Nanobody design against a DeoR family regulator

A tryptophan near the target's C-terminus is the most distinctive residue of this site, flanked by a hydrophobic patch and charged helices. The target is a DeoR family transcriptional regulator from Burkholderiales, possibly just one domain of it. Every structure and binding outcome here is computed, not measured.

Target: MRTRSAALAVNERQRKILERLMEAGDGGFLGGMTADKYSKITGASKATATRDLADLLQKDLLLVEGVGKATRYVVNVAGWNGTPG

Starting nanobody: QVQLVESGGGLVQPGGSLRLSCAASGFTIDDFIMAWFRQAPGKEREGVSWLLADSGAATYVDSVKDRFTISRHNANNTVYLQMNMLKPEDTAIYYCAAKAFLNVPGIDPTRAYWGQGTQVTVSS

Here is the predicted structure of the unmutated complex.
């Protein structure tokens, strides 16, 4: 098992969520991840889930889709920053 | 120094297959999300497939599901894209990309790293 320092890039909760989204495929958990689902899967508080998800957005690892109550987080499979080569 | 080098592109007939390789140096792929993107002439770059190289978990855009398979060989620090049942619509420059998801000294986790691309042309 590789030793990691998740606190600086992503933490253990965030890694688990990314892995689950990748395994679930393009649709994720049928419309992606929510703060509530994040909390249930990781055991974190809603406040922690919101901060963790916002951090993943800032790192361009997730995207936000939908509006209002339909807001979902999905793996960022488009618009990665930078240019080839 | 982070480098990604794609290879394996070429000219192939519709229905054919190609296997793309992405050799990584300057980091170990285990700590990264590895991805393939493509850009067709006159179009915006689009994601094709993504791999969490630590676990092997992968996802694909709908248009390539069941035809393309992303995989890795961690000992060689290399990611592959097996492309089967190729269509003219798959013609593009294919880019390997990496984004850290674990703490890696000297790596900015908000930045994606890119190769220079390899051309795939599907034509009769």
């Amino acid at each position: 098992m590789r030793t990691r320092s998740a606190a600086l890039a992503v933490n253990e909760r965030q890694r688990k969520i990314l892995e689950r989204l990748m395994e679930a495929g393009d649709g994720g958990f049928l419309g992606g991840m929510t703060a509530d689902k994040y909390s249930k899967i990781t055991g974190a508080s809603k406040a922690t889930a919101t901060r963790d998800l916002a951090d993943l957005l800032q790192k361009d690892l997730l995207l936000v889709e939908g509006v209002g109550k339909a807001t979902r987080y999905v793996v960022n499979v488009a618009g990665w920053n930078g240019t080839p080569g | 120094q982070v480098q990604l080098v794609e290879s394996g592109g070429g000219l192939v007939q519709p229905g054919g297959s190609l296997r793309l390789s992405c050799a990584a140096s300057g980091f170990t792929i285990d700590d990264f999300i590895m991805a393939w993107f493509r850009q067709a002439p006159g179009k915006e770059r689009e994601g094709v497939s993504w791999l969490l190289a630590d676990s092997g978990a992968a996802t694909y855009v709908d248009s390539v599901k069941d035809r393309f398979t992303i995989s890795r060989h961690n000992a060689n620090n290399t990611v592959y894209l097996q492309m089967n049942m190729l269509k003219p619509e798959d013609t593009a420059i294919y880019y390997c990309a990496a984004k850290a998801f674990l703490n890696v000294p000297g790596i900015d986790p908000t930045r994606a790293y890119w190769g220079q691309g390899t051309q795939v042309t599907v034509s009769s």

Numbering is sequential along each chain, with no antibody scheme. The tryptophan is target W80, surrounded at the start by binder I33, A35, F37, W50, A97, K99, A112 and W114. Each candidate is compared with the working design, the best so far. Changed residues are always the binder's.

Candidate 1 is A57→I/T110→Q. A57 in CDR2 rests on target E23, while T110 in CDR3 has no stable partner. Predicted binding is essentially unchanged, so neither change is kept. I57 also reaches target E19 and Q110 hydrogen-bonds to the target Q58 backbone, but binder S55 loses its bond to E19, perhaps cancelling the gains.

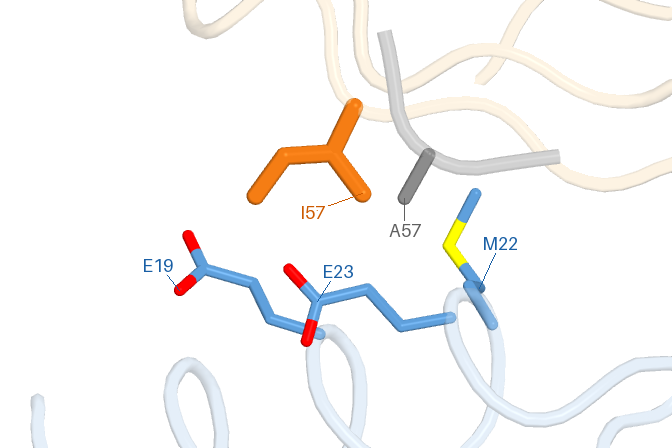
A57→I beside target E19, M22 and E23, with the old side chain gray, the new one orange and target residues blue. These views use one predicted model apiece and draw its polar contacts as dashes; the text counts only contacts that most of the models share.

Candidate 2 is K99→R/A112→D, both in CDR3. K99 hydrogen-bonds to the target K59 backbone and lies against L61 and W80; A112 also touches W80. Expected affinity stays about level, and the starting design stands. R99 bonds to the target D60 backbone instead, and D112 to that of N81. Both still touch W80, which may explain the tolerance.

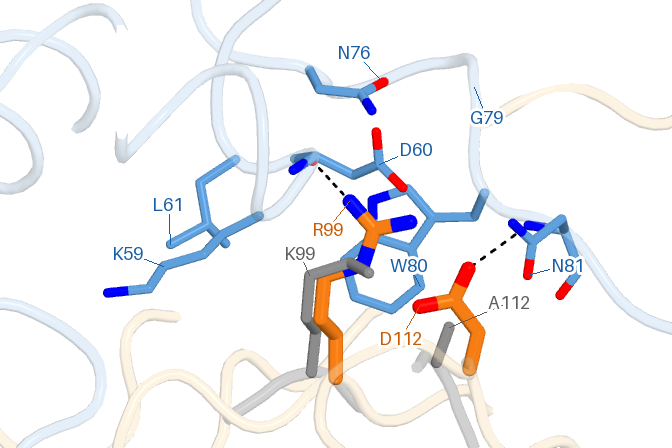
K99→R/A112→D near target K59, D60, L61, W80 and N81.

Candidate 3 is A35→L/L52→T. A35 in CDR1 contacts target W80, and L52 in CDR2 covers target E19 and M22. The pair is predicted to impair binding and is dropped. No reliable complex emerges. Leucine may crowd the tryptophan, or threonine may cover the methionine poorly.

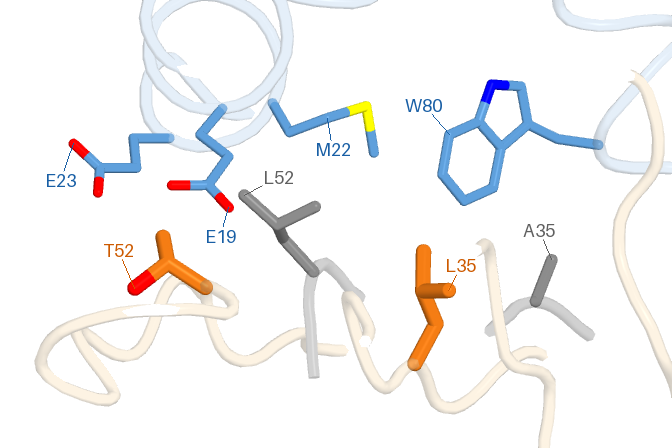
L52→T/A35→L with target E19, M22 and W80.

Candidate 4 is A35→F/K99→N/P109→K. A35 and K99 both flank target W80, while P109 in CDR3 grazes target L8 and A9. This set is expected to reduce affinity and is set aside. With the binding pose uncertain, I can only suggest that phenylalanine is too bulky or asparagine too short.

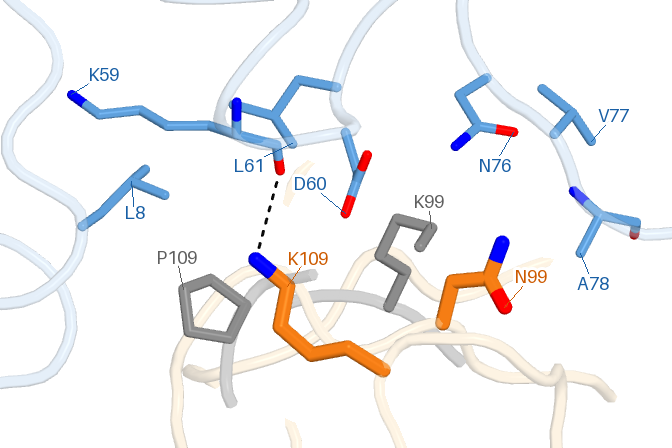
K99→N/P109→K near target L8, K59, D60 and L61.

Candidate 5 is S55→R/F101→L. S55 in CDR2 hydrogen-bonds to target E19. F101 in CDR3 pairs backbones with target V10 and leans on V10 and R15. Together the changes are predicted to improve binding, giving a new working design. R55 forms salt bridges to target E12 and E19, while L101 adds backbone bonds to A9 and R15. Arginine suits the acidic helix face, and the smaller leucine may let the loop settle closer.

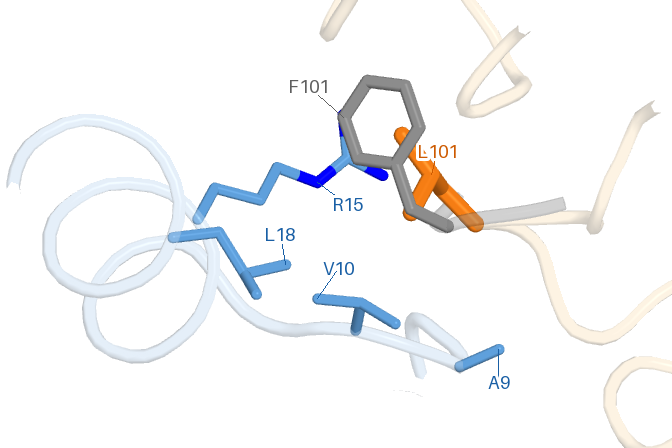
F101→L among target A9, V10, R15 and L18.

Candidate 6 is T59→M/T110→R. T59 in CDR2 sits against target M22 and F29, and T110 just brushes target N81. The result is expected to enhance affinity, so both changes carry forward. M59 spreads across target M22, G25, D26 and V75, and R110 meets Q58. Longer side chains plausibly fill space that the threonines leave open.

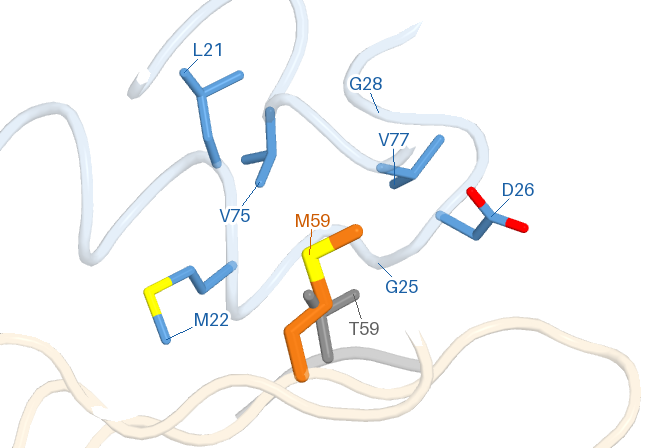
T59→M beside target M22, G25, D26 and V75.

Candidate 7 is L102→I/R111→E, both in CDR3. L102 contacts target L8, and R111 has no lasting target contact. This pair is predicted to improve binding and joins the working design. I102 only skims target A7, L8, A9 and R15, E111 finds no partner, and binder P109 now meets target K59 while some other contacts disappear. The contacts do not clearly explain the gain.

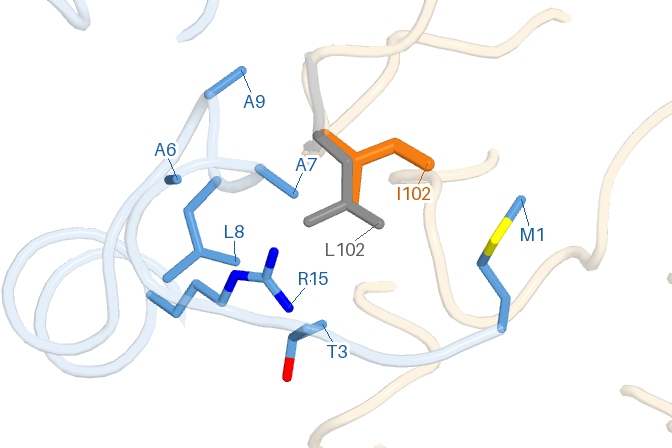
L102→I near target A7, L8, A9 and R15.

Candidate 8 is A57→G/K99→R. A57 now lies on target E19 and M22, while K99 contacts target K59, L61 and W80. The changes are expected to reduce affinity and are discarded. G57 hardly reaches the helix, whereas R99 keeps most of the lysine's contacts. Since R99 is tolerated in candidate 2, glycine is the likelier cause, though it is not tested alone.

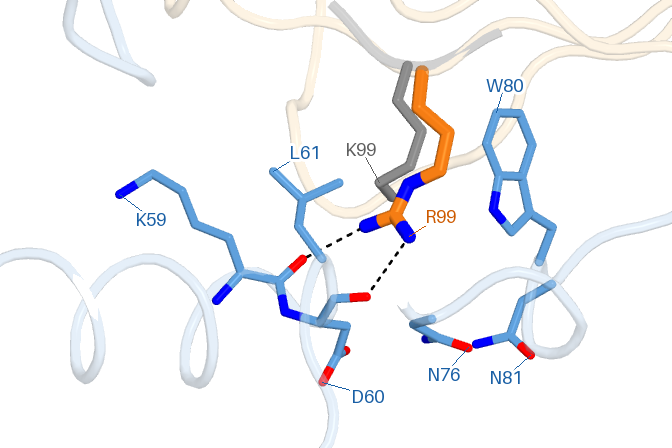
K99→R with target K59, D60, L61 and W80.

Candidate 9 is L51→F/D54→K/A100→P. In CDR2, L51 grazes target M22, and D54 forms a salt bridge with target R15 while sitting near E12. A100 in CDR3 brushes target A9 and V10. The combination is predicted to impair binding severely, so the working design stays. K54 puts positive charge beside R15, and binder L101 loses its backbone bond to that arginine. Repulsion and a proline-distorted loop are both plausible.

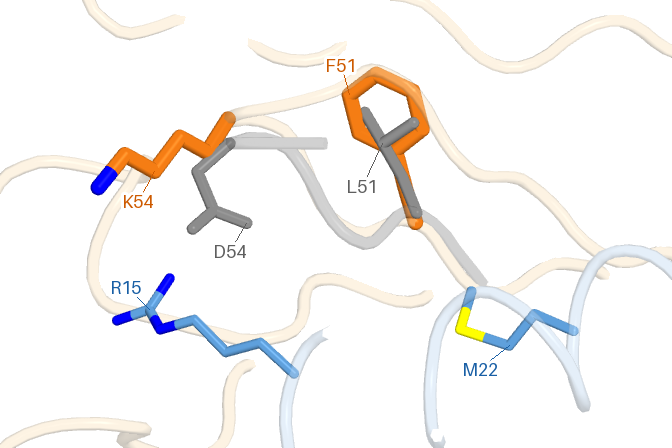
D54→K/L51→F near target R15 and M22.

Candidate 10 is R110→P/E111→D. R110 hydrogen-bonds to target Q58 in this model, and E111 has no steady partner. Here the changes are expected to reduce affinity, and neither is kept. P110 makes only glancing contact with target Q58, K59 and D60, and D111 remains unengaged. Proline cannot donate the hydrogen bond and may also constrain the loop.

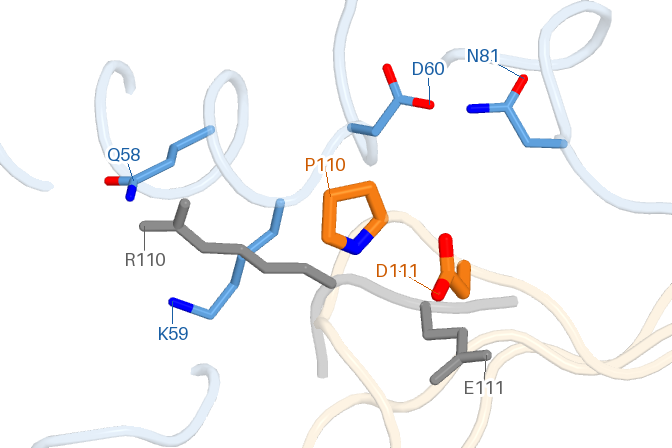
R110→P/E111→D near target Q58, K59 and D60.

Candidate 11 is L101→F/I102→L, restoring the starting residues. L101 makes backbone bonds with target A9, V10 and R15, and I102 lightly touches that region. The reversal is predicted to impair binding sharply and is rejected. F101 still lies on V10 and R15 but loses those bonds, and binder R55 loses target E12. The ring probably holds the loop away, though L102 may contribute.

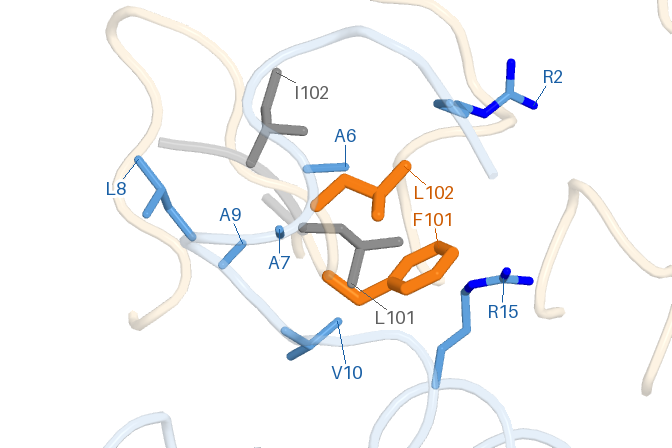
L101→F/I102→L with target A9, V10 and R15.

Candidate 12 is T28→D/D54→G/R55→Y. T28 in CDR1 has no regular target contact, D54 pairs with target R15, and R55 bridges target E12 and E19. These changes are expected to reduce affinity greatly and are left behind. D28 and G54 have no steady partners, and Y55 merely rests on R15. Losing the charge pairing along this helix is the likely cost.

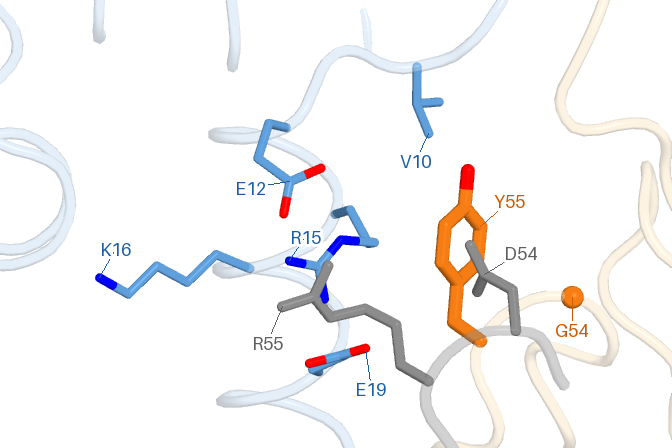
R55→Y/D54→G facing target E12, R15, K16 and E19.

Candidate 13 is I33→M/A58→V/N103→I. I33 in CDR1 contacts target L61 and W80, and A58 in CDR2 grazes target M22. N103 in CDR3 pairs backbones with target A7 and touches A9. The trio is predicted to improve binding and becomes the working design. M33 extends to M22, V58 remains peripheral, and I103 keeps the backbone bond while covering A7, L8 and A9. Added hydrophobic contact at either patch could account for it.

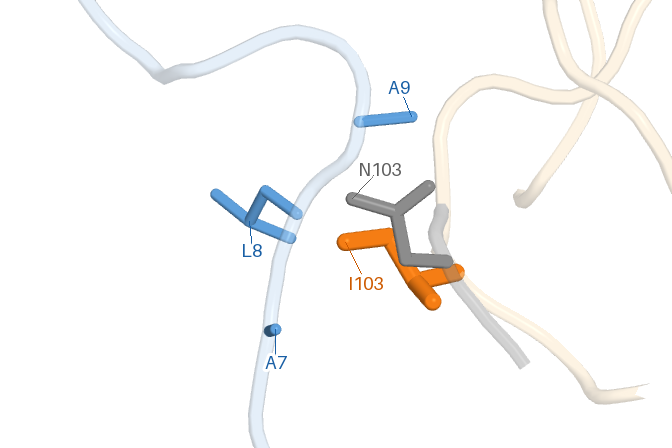
N103→I against target A7, L8 and A9.

Candidate 14 is R55→Y/L101→N. R55 holds target E12 and E19, and L101 nestles against target V10 and R15. This pair is expected to reduce affinity substantially and is not adopted. The complex cannot be modelled with confidence. Tyrosine removes the positive charge and asparagine makes a hydrophobic contact polar, so either could be responsible.

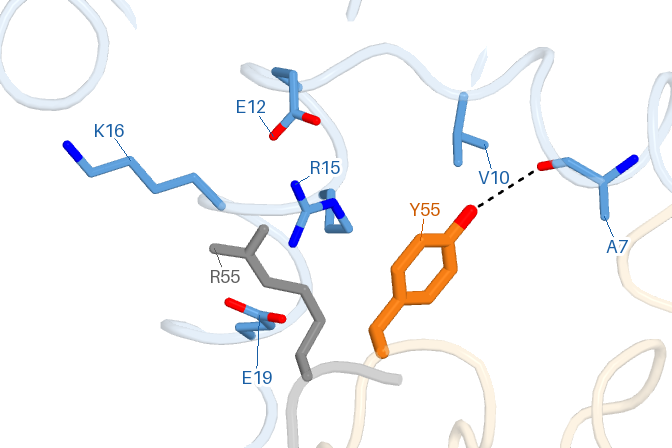
R55→Y near target E12, R15, K16 and E19.

Candidate 15 is D54→A/I103→M. D54 lies between target R15 and E12, while I103 covers target A7, L8 and A9. Predicted binding hardly moves, and the working design is retained. A54 gives up the attraction to R15 but also the repulsion from E12, which may balance out. M103 preserves the backbone bond to A7 and most of the packing.

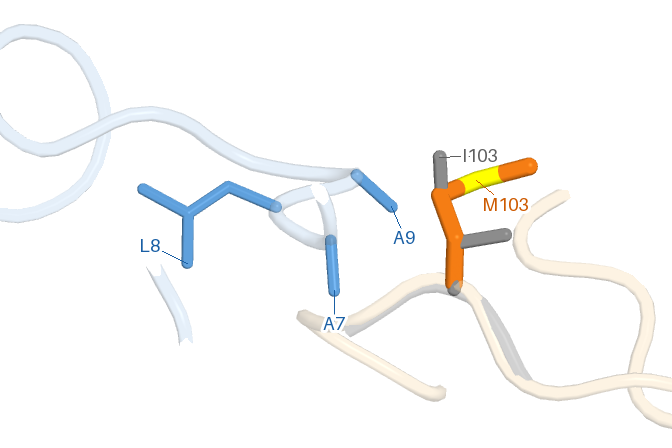
D54→A/I103→M, showing position 103 with target A7, L8 and A9.

Candidate 16 is A35→P/K99→D. Both old residues touch target W80, and K99 also bonds to the target K59 backbone. The changes are predicted to impair binding heavily and are dropped. No dependable pose is found. Proline may disturb the binder's strand, while aspartate is short, cannot donate that bond and brings negative charge near target D60.

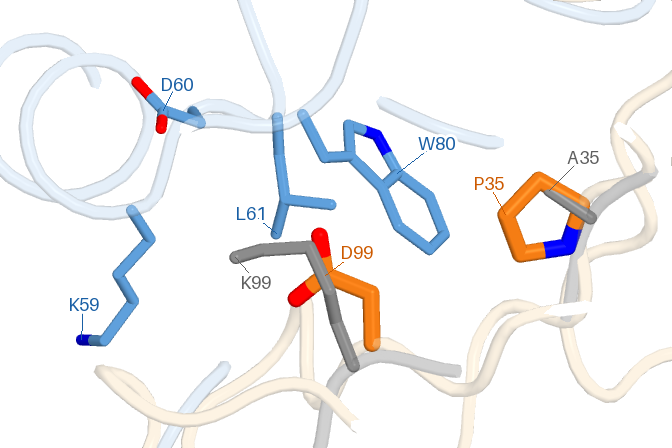
K99→D/A35→P laid onto the earlier design's pose, with target K59, D60, L61 and W80.

Candidate 17 is L101→Y/R110→S. L101 anchors the loop at target A9, V10 and R15, and R110 rests on target Q58. The pair is expected to reduce affinity by a wide margin and is discarded. Y101 keeps side-chain contact but loses the backbone bonds, as F101 does in candidate 11, suggesting that rings fit poorly here. S110 leaves Q58 and bonds through its backbone to target N81.

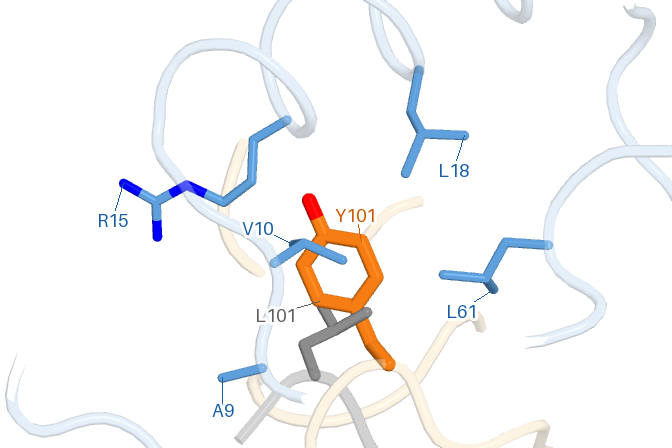
L101→Y among target A9, V10, R15 and L18.

The best design overall is candidate 13, which also carries the changes from candidates 5, 6 and 7. It has a confidently modelled interface and is predicted to bind far better than the start.

Final nanobody: QVQLVESGGGLVQPGGSLRLSCAASGFTIDDFMMAWFRQAPGKEREGVSWLLADRGAVMYVDSVKDRFTISRHNANNTVYLQMNMLKPEDTAIYYCAAKALIIVPGIDPREAYWGQGTQVTVSS

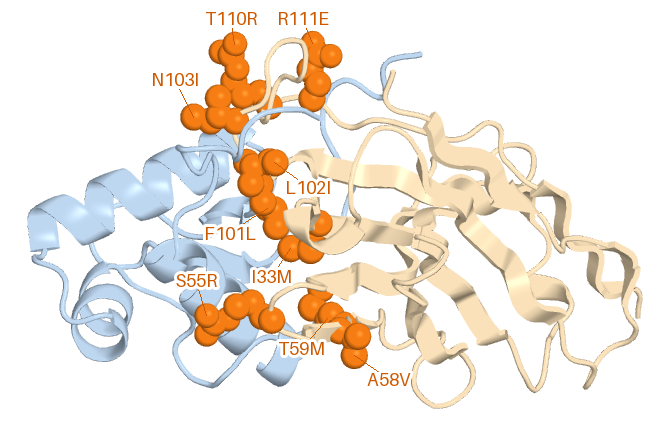
The final complex, with the target pale blue, the binder pale orange and side chains that differ from the start as orange spheres.

The predictions favor enclosing target W80 with binder M33, F37, W50 and W114, alongside a small A35 and a long, positive residue at 99. On the target helix they favor arginine at binder 55 for E12 and E19, with L52, A57 and M59 covering M22. Along target A7 to V10, they favor backbone pairing supported by leucine at binder 101 and isoleucine or methionine at 103. Binder R110 is worth keeping beside target Q58, while the salt bridge from binder D54 looks optional.

The changes to avoid are larger residues or proline at binder 35, short polar residues at 99, lysine at 54, tyrosine at 55, and aromatics or asparagine at 101. Each is tested only alongside other changes, so these individual preferences remain inferences.